Researcher: The target is a 4Fe4S-binding SPASM domain-containing protein from an unclassified Azospirillum, and the binder is a 64-residue miniprotein.

Target sequence: MTEIDTIRDLPEGMTRLCLDPWQYVEFQTNGAVTPCCNRPAIGTLEMQSLEDILNGEAARRLRADLLTGHPDLHCRRCHIRAPAQPNELRSSVSDLLAEVVPASRPVG

Starting binder sequence: QKKKYGLTKVTLVLKKNGKKEEKAKEKEYKSLNEMAEALLEELRNMASDSAHYEVYFNKKFFAQ

Computed backbone of the complex, before any changes:
């Protein structure tokens, strides 16, 4: 167990190749909104709109920590997503956002 | 605006006690907030503390 747990902790400076913070949420009956199945909520629908939760401090910190190579404990111990360099994740996120945001970059 | 920028297309998976309760299904909502209201209402009507929805966005509207 301990050897496997050590392997799943990321080398310094690496992150997870995980797009879920940009494309996925879980809704609980109590109104909690979580960004994946194994971490605390990033907001609650009892107090916030979903748009505010997805753009709130907790959600932005999660995304920024992944993009800068400083994933928190929950992402460092993730059993699902492969290790990646932050540049790889940033490229994947950039591609995702260009693809899923309607082609409404100001085109004049 | 000719495009439907407000439309939210998602794949929904309902789980109870971590188990899939039904086949995943695709739905469209007019907005993120309409989706959230609808899903929370469904969950509350189920009277189950273990129920939750997993939501996968076909169009992602998240900020960075």
């Amino acid at each position: 167990m301990t050897e496997i747990d050590t392997i799943r902790d990321l080398p310094e400076g690496m992150t997870r190749l995980c797009l879920d913070p940009w494309q996925y949420v879980e809704f609980q009956t109590n109104g909690a909104v979580t960004p994946c199945c194994n971490r605390p909520a990033i907001g609650t629908l009892e107090m916030q709109s979903l748009e505010d939760i997805l753009n709130g401090e907790a959600a932005r910190r999660l995304r920024a920590d992944l993009l800068t190579g400083h994933p928190d404990l929950h992402c460092r111990r993730c059993h699902i997503r492969a290790p990646a360099q932050p540049n790889e994740l940033r490229s994947s996120v950039s591609d995702l956002l260009a693809e899923v945001v309607p082609a409404s970059r100001p085109v004049g | 605006q000719k495009k439907k920028y407000g439309l939210t297309k998602v794949t929904l998976v309902l789980k109870k006690n971590g188990k899939k309760e039904e086949k995943a299904k695709e739905k469209e909502y007019k907005s993120l907030n309409e989706m959230a209201e609808a899903l929370l209402e469904e969950l509350r009507n189920m009277a189950s503390d273990s129920a939750h929805y997993e939501v996968y966005f076909n169009k992602k509207f998240f900020a960075q």

Both the complexes and the verdicts on binding come from computation, not from measurement. The first step combines three substitutions in the binder: leucine 32 to isoleucine and alanine 36 to tyrosine, both on helix 2, and phenylalanine 57 to arginine on strand 3. What happens?

Modeller: In the starting design, Leu32 packs against the target's Leu50, and Ala36 fits among the target's Phe27, Leu45 and Leu50. Phe57 lies over the target's Gln23 and Val25, and its backbone hydrogen-bonds with that of Gln23. The combined step is predicted to weaken binding severely: the model finds no placement it can trust, so there are no new contacts to interpret. Bulk at 36 or charge at 57 could plausibly clash with a mostly nonpolar surface, but the three effects can't be separated. The starting design remains the working design.

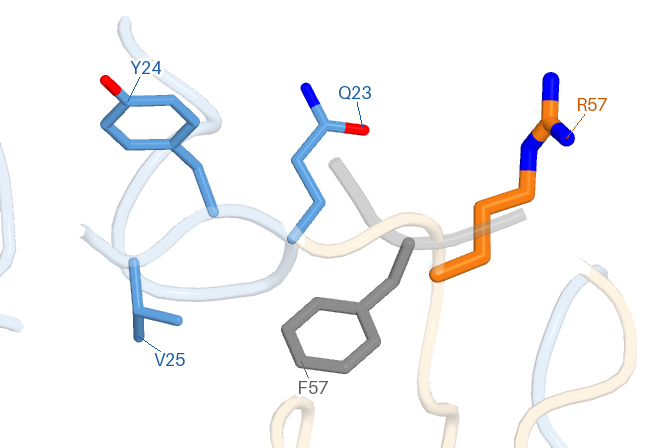
Phenylalanine 57 to arginine, with the old side chain gray, the new one orange and the target's Gln23, Tyr24 and Val25 blue, the variant being laid onto the earlier pose. Here and below, any dashes link polar atoms that lie close in one sampled model; only those that persist from model to model count as bonds in the text.

Researcher: Next is tyrosine 56 to phenylalanine, on strand 3. Does the hydroxyl matter?

Modeller: Tyr56 packs against the target's Tyr24. By the score, the substitution is neither superior nor inferior. Phe56 keeps the same packing, which suggests that the ring matters more here than the hydroxyl. The working design is unchanged.

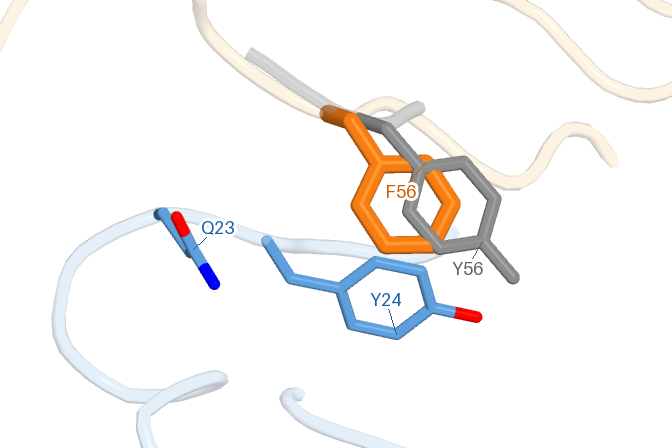
Tyrosine 56 to phenylalanine, beside the target's Gln23 and Tyr24.

Researcher: And lysine 3 to histidine, on helix 1?

Modeller: Lys3 has no lasting contact with the target. The change is predicted to be harmless, and His3 makes no lasting contact either. A hydrogen bond appears between the binder's Glu54 and the target's Tyr24, far along the chain from the substitution, and it brings no gain in score. The working design stays.

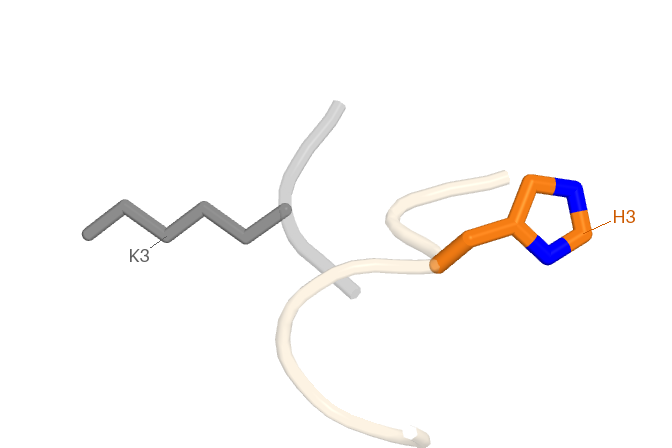
Lysine 3 to histidine, with no target residue close enough to be drawn.

Researcher: What about asparagine 33 to serine, on helix 2?

Modeller: Asn33 only grazes the target's Ser49, Leu50 and Glu51. Predicted binding is essentially level after the substitution, although Ser33 now hydrogen-bonds to Glu51 and the neighbouring Leu32 also packs on Glu51. A polar side chain suits this edge, but the added contacts don't translate into a better score. This one isn't carried forward.

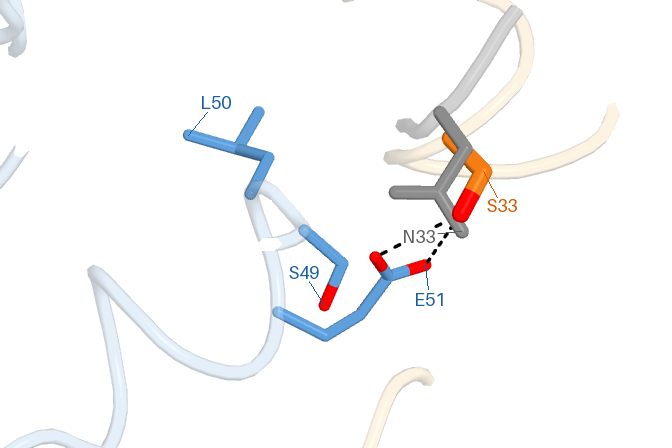
Asparagine 33 to serine, near the target's Ser49, Leu50 and Glu51.

Researcher: The next step joins lysine 3 to glutamate, alanine 51 to lysine and tyrosine 56 to tryptophan. The last two are on strand 3.

Modeller: Lys3 is idle, Ala51 brushes the target's Gln28 and Thr29, and Tyr56 packs on Tyr24. Together, the three are predicted to be harmless, with no advantage. Glu3 remains idle. The backbone at Lys51 hydrogen-bonds to Thr29, while Trp56 packs on both Gln23 and Tyr24. A larger aromatic ring therefore seems tolerated at 56, though only the combination is tested. The working design doesn't change.

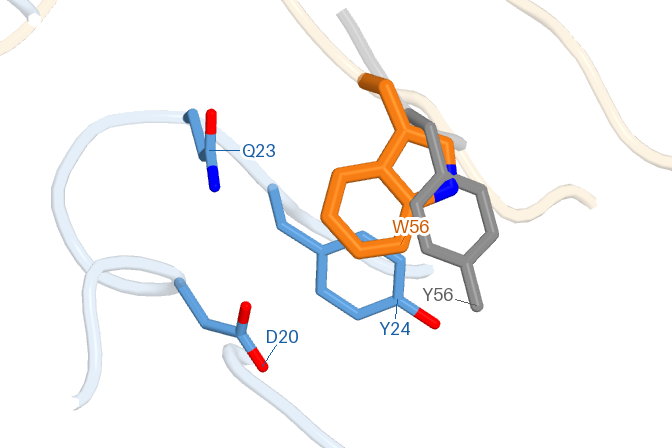
Tyrosine 56 to tryptophan, near the target's Asp20, Gln23 and Tyr24.

Researcher: Now histidine 52 to tyrosine, also on strand 3.

Modeller: His52 packs on the target's Glu26 and Gln28. The substitution is predicted to strengthen binding, and it becomes part of the working design. Tyr52 packs on the same two residues, so its own contacts don't explain the gain. Its larger side chain may cover them better, which is only an inference. Leu32 also reaches Glu51 and Leu54 in this model.

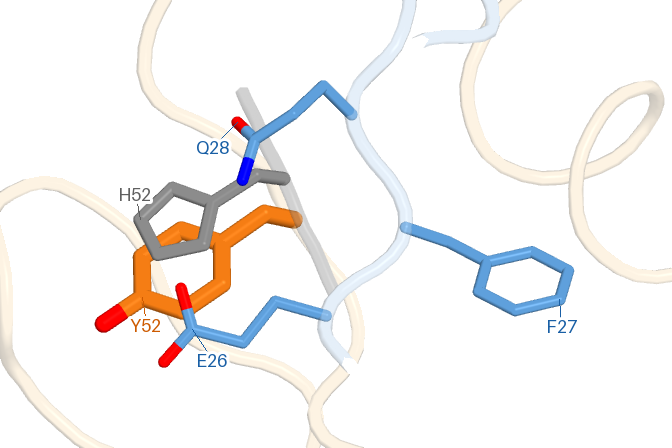
Histidine 52 to tyrosine, near the target's Glu26, Phe27 and Gln28.

Researcher: With Tyr52 in place, consider lysine 60 to proline, in the loop after strand 3.

Modeller: Lys60 packs on the target's Leu97. Proline is superior by the score, so Pro60 joins the working design. It packs on Trp22, Leu96, Leu97 and Val100, and next to it Phe61 gains packing on Trp22 and Gln23 plus a backbone-to-backbone hydrogen bond with Trp22. Some contacts are lost: Phe57 no longer packs on Val25, and Ala63 lets go of Asn55 and Arg63. The likely reason for the net gain is that an uncharged, nonpolar side chain suits this greasy patch better than lysine does.

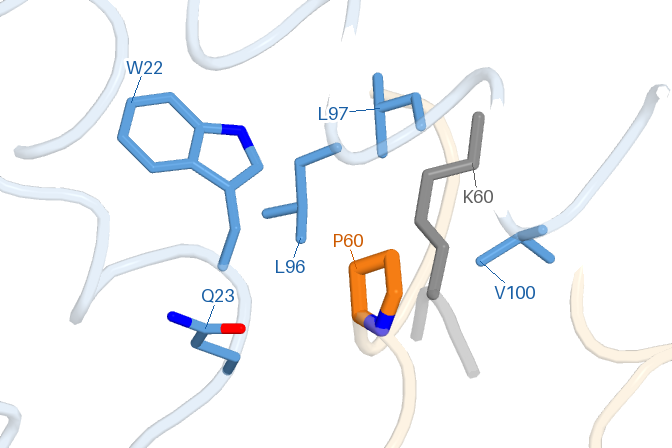
Lysine 60 to proline, near the target's Trp22, Gln23, Leu96, Leu97 and Val100.

Researcher: Next, tyrosine 53 to threonine, in the middle of strand 3.

Modeller: The backbone at Tyr53 pairs with that of the target's Phe27 through a hydrogen bond. The substitution is predicted to be very harmful, and the model no longer offers a dependable placement. Threonine is smaller and more polar than tyrosine, so lost nonpolar bulk is a possible cause, but the contacts don't show what the tyrosine side chain was doing. Tyr53 stays.

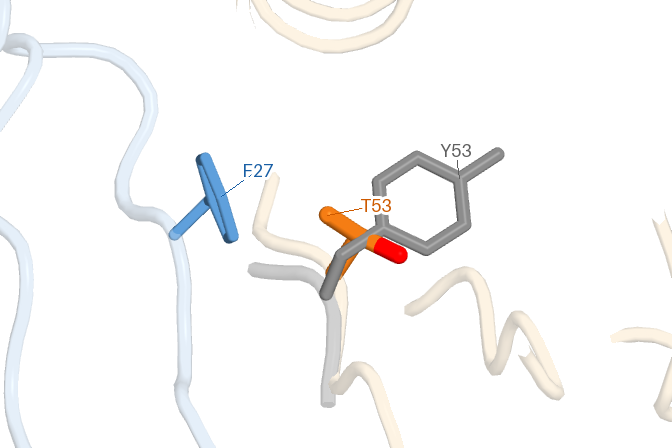
Tyrosine 53 to threonine, near the target's Phe27.

Researcher: Back to the neighbouring position: tyrosine 52 to methionine?

Modeller: Tyr52 packs on the target's Glu26 and Gln28, and Met52 does the same. The two are about equal by the score, so the working design keeps tyrosine. The side chain of Asn33 also gains a hydrogen bond to the backbone of Glu51. An aromatic ring doesn't appear essential at 52; a sizeable, largely nonpolar side chain may be enough.

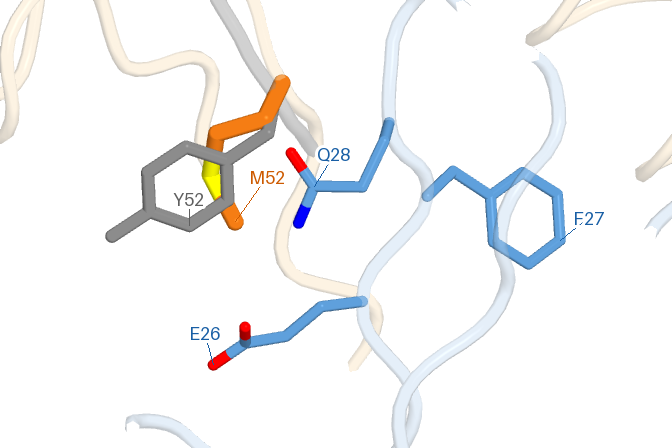
Tyrosine 52 to methionine, near the target's Glu26, Phe27 and Gln28.

Researcher: Then tyrosine 53 to leucine, where threonine has already been tried?

Modeller: The contact at stake is again the backbone pairing with the target's Phe27. This time the substitution is predicted to be harmless, though no better. Leu53 preserves the pairing, and the binder's Arg44 adds a hydrogen bond to the backbone of Thr29. Set beside the threonine result, this suggests that position 53 needs nonpolar bulk rather than an aromatic ring. The working design is kept.

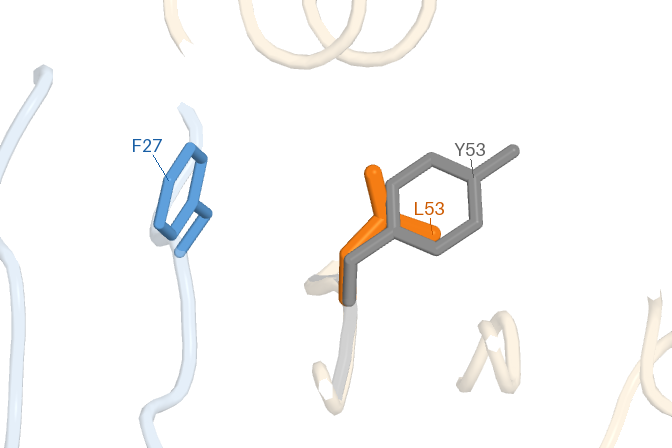
Tyrosine 53 to leucine, near the target's Phe27.

Researcher: Does the same hold at 56, with tyrosine 56 to isoleucine?

Modeller: Tyr56 still packs on the target's Tyr24 in the working design. Isoleucine is predicted to weaken binding and is dropped. Ile56 also packs on Tyr24, so the contact survives in name; a flat aromatic ring probably makes a better partner for Tyr24 than a branched aliphatic chain.

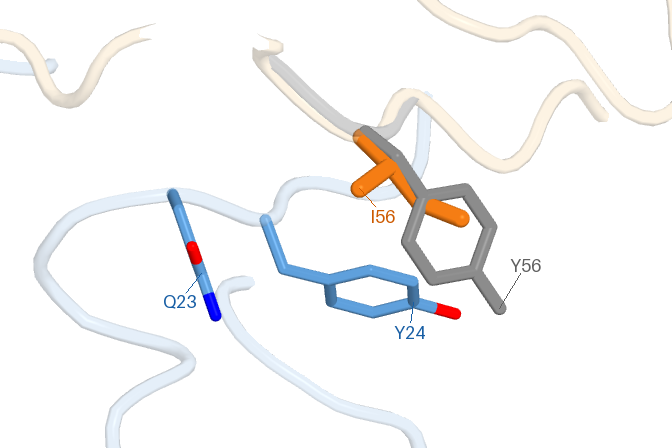
Tyrosine 56 to isoleucine, near the target's Gln23 and Tyr24.

Researcher: The next step has three substitutions: lysine 2 to leucine on helix 1, aspartate 49 to serine in the loop before strand 3, and phenylalanine 62 to valine in the loop near the end.

Modeller: Lys2 forms a salt bridge with the target's Glu51, Asp49 grazes Thr29, and Phe62 lightly touches Trp22, Leu54, Asn55 and Leu97. The trio is predicted to be helpful, and all three enter the working design. Leu2 has no lasting contact, so the salt bridge is lost. The backbone at Ser49 hydrogen-bonds to Thr29, and Val62 packs on Trp22 and Arg63. Those new contacts may outweigh the lost one, but no single substitution can be credited.

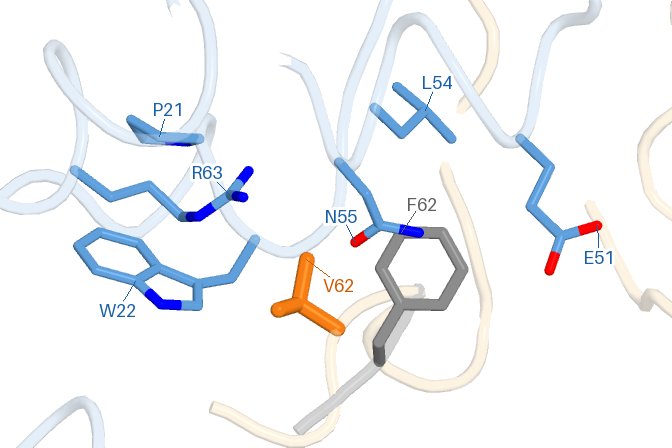
Phenylalanine 62 to valine, near the target's Pro21, Trp22, Glu51, Leu54, Asn55 and Arg63.

Researcher: Now leucine 7 to lysine, in a loop, with tyrosine 52 to histidine and valine 62 to phenylalanine. The last two restore starting residues.

Modeller: Leu7 is idle, Tyr52 packs on the target's Glu26 and Gln28, and Val62 packs on Trp22 and Arg63. The set leaves predicted binding about where it was, so the working design stands. Lys7 is idle too, His52 keeps only Gln28, and Phe62 merely grazes Leu97. Elsewhere, Met35 gains Phe27, while Leu32 loses Leu54 and Val55 loses Phe27. The contacts don't explain why the score holds level, and the separate effects remain hidden.

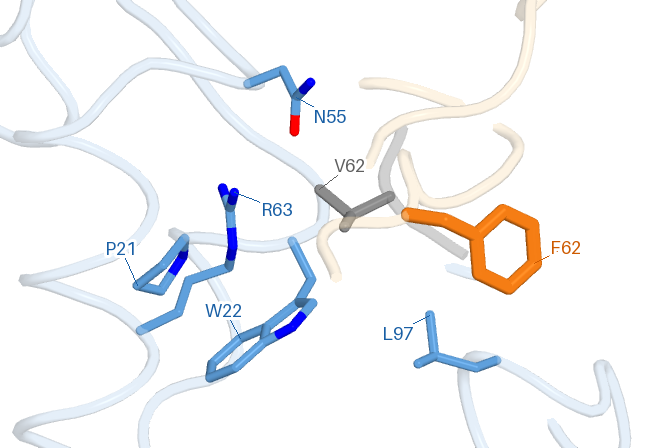
Valine 62 to phenylalanine, near the target's Pro21, Trp22, Asn55, Arg63 and Leu97.

Researcher: What of threonine 11 to isoleucine, on strand 1?

Modeller: Thr11 has no lasting contact with the target, and neither does Ile11. The substitution is predicted to be harmless, even though Lys59 loses its packing on the target's Val100. Position 11 seems to lie outside the interface, and the working design keeps threonine.

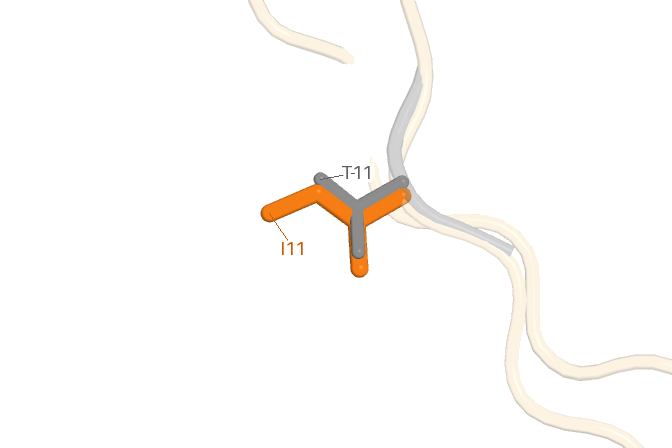
Threonine 11 to isoleucine, with no target residue close enough to be drawn.

Researcher: Glutamate 54 to lysine, on strand 3, reverses a charge. Does that help?

Modeller: Glu54 packs on the target's Tyr24 but sits near Glu26, which has the same charge. By the score, lysine is no better and no worse. Lys54 still packs on Tyr24, and removing the like charge brings no visible benefit, so that repulsion probably costs little. Glu54 remains.

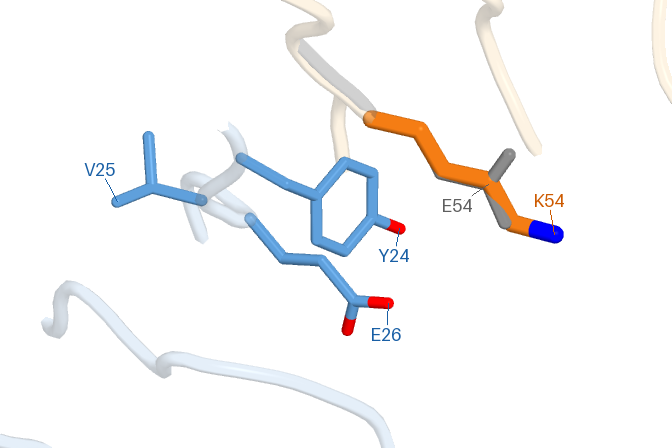
Glutamate 54 to lysine, near the target's Tyr24, Val25 and Glu26.

Researcher: Suppose that same substitution is joined by tyrosine 52 to lysine and proline 60 to lysine?

Modeller: Tyr52 packs on the target's Glu26 and Gln28, Glu54 on Tyr24, and Pro60 on Trp22, Leu96 and Leu97. The trio is far inferior by the score and is rejected. Lys52 does form a salt bridge with Glu26 and packs on Gln28, and Lys54 packs on Tyr24 and Glu26. Lys60, however, has no lasting contact, and Phe61 loses its backbone bond with Trp22. Since lysine 54 alone is harmless, suspicion falls on 52, 60 or the combination; losing the nonpolar proline contacts is a plausible part of it.

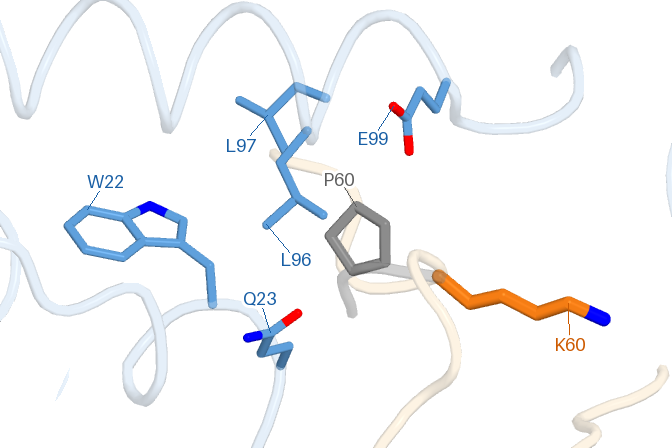
Proline 60 to lysine, near the target's Trp22, Gln23, Leu96, Leu97 and Glu99.

Researcher: Which design stands as the overall best?

Modeller: The one carrying Leu2, Ser49, Tyr52, Pro60 and Val62. It is predicted to bind far more strongly than the starting design, with a confidently modelled interface.

Final binder sequence: QLKKYGLTKVTLVLKKNGKKEEKAKEKEYKSLNEMAEALLEELRNMASSSAYYEVYFNKPFVAQ

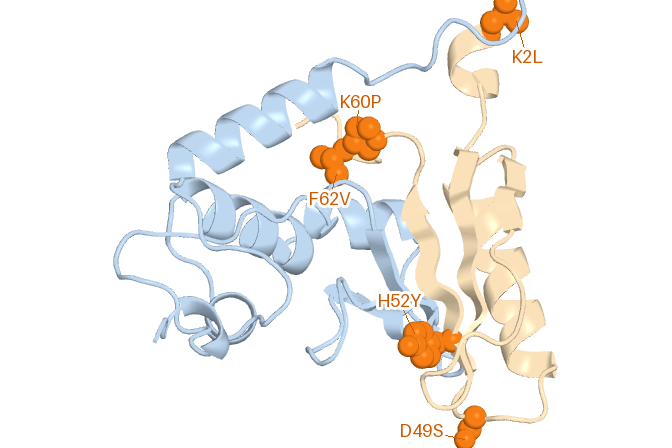
The whole final complex, with the target pale blue, the binder pale orange and the side chains that differ from the start shown as orange spheres.

Researcher: What, then, does this target want from a binder?

Modeller: The predictions favor a strand whose backbone pairs with the target's Gln23, Val25 and Phe27, as positions 57, 55 and 53 do. Position 53 wants nonpolar bulk: tyrosine or leucine, not threonine. Position 56 wants an aromatic ring against Tyr24, and isoleucine is a poor substitute. At 52, tyrosine improves on histidine in the one direct comparison, and methionine matches it.

Beside the strand, helix 2 offers Leu32, Ala36, Leu39, Leu40 and Leu43 to a nonpolar surface that includes Phe27, Leu45 and Leu50, while Arg44 pairs with Glu46. Most of these are untested here, so keeping them is the cautious choice. In the closing loop, proline at 60 suits Trp22, Leu96 and Leu97 better than lysine; valine at 62 fits too, though its own effect is unproven.

What to avoid is polar or charged replacement of the nonpolar contacts, and trust in a new salt bridge to make up for them. Positions 3 and 11, away from the interface, offer little to gain.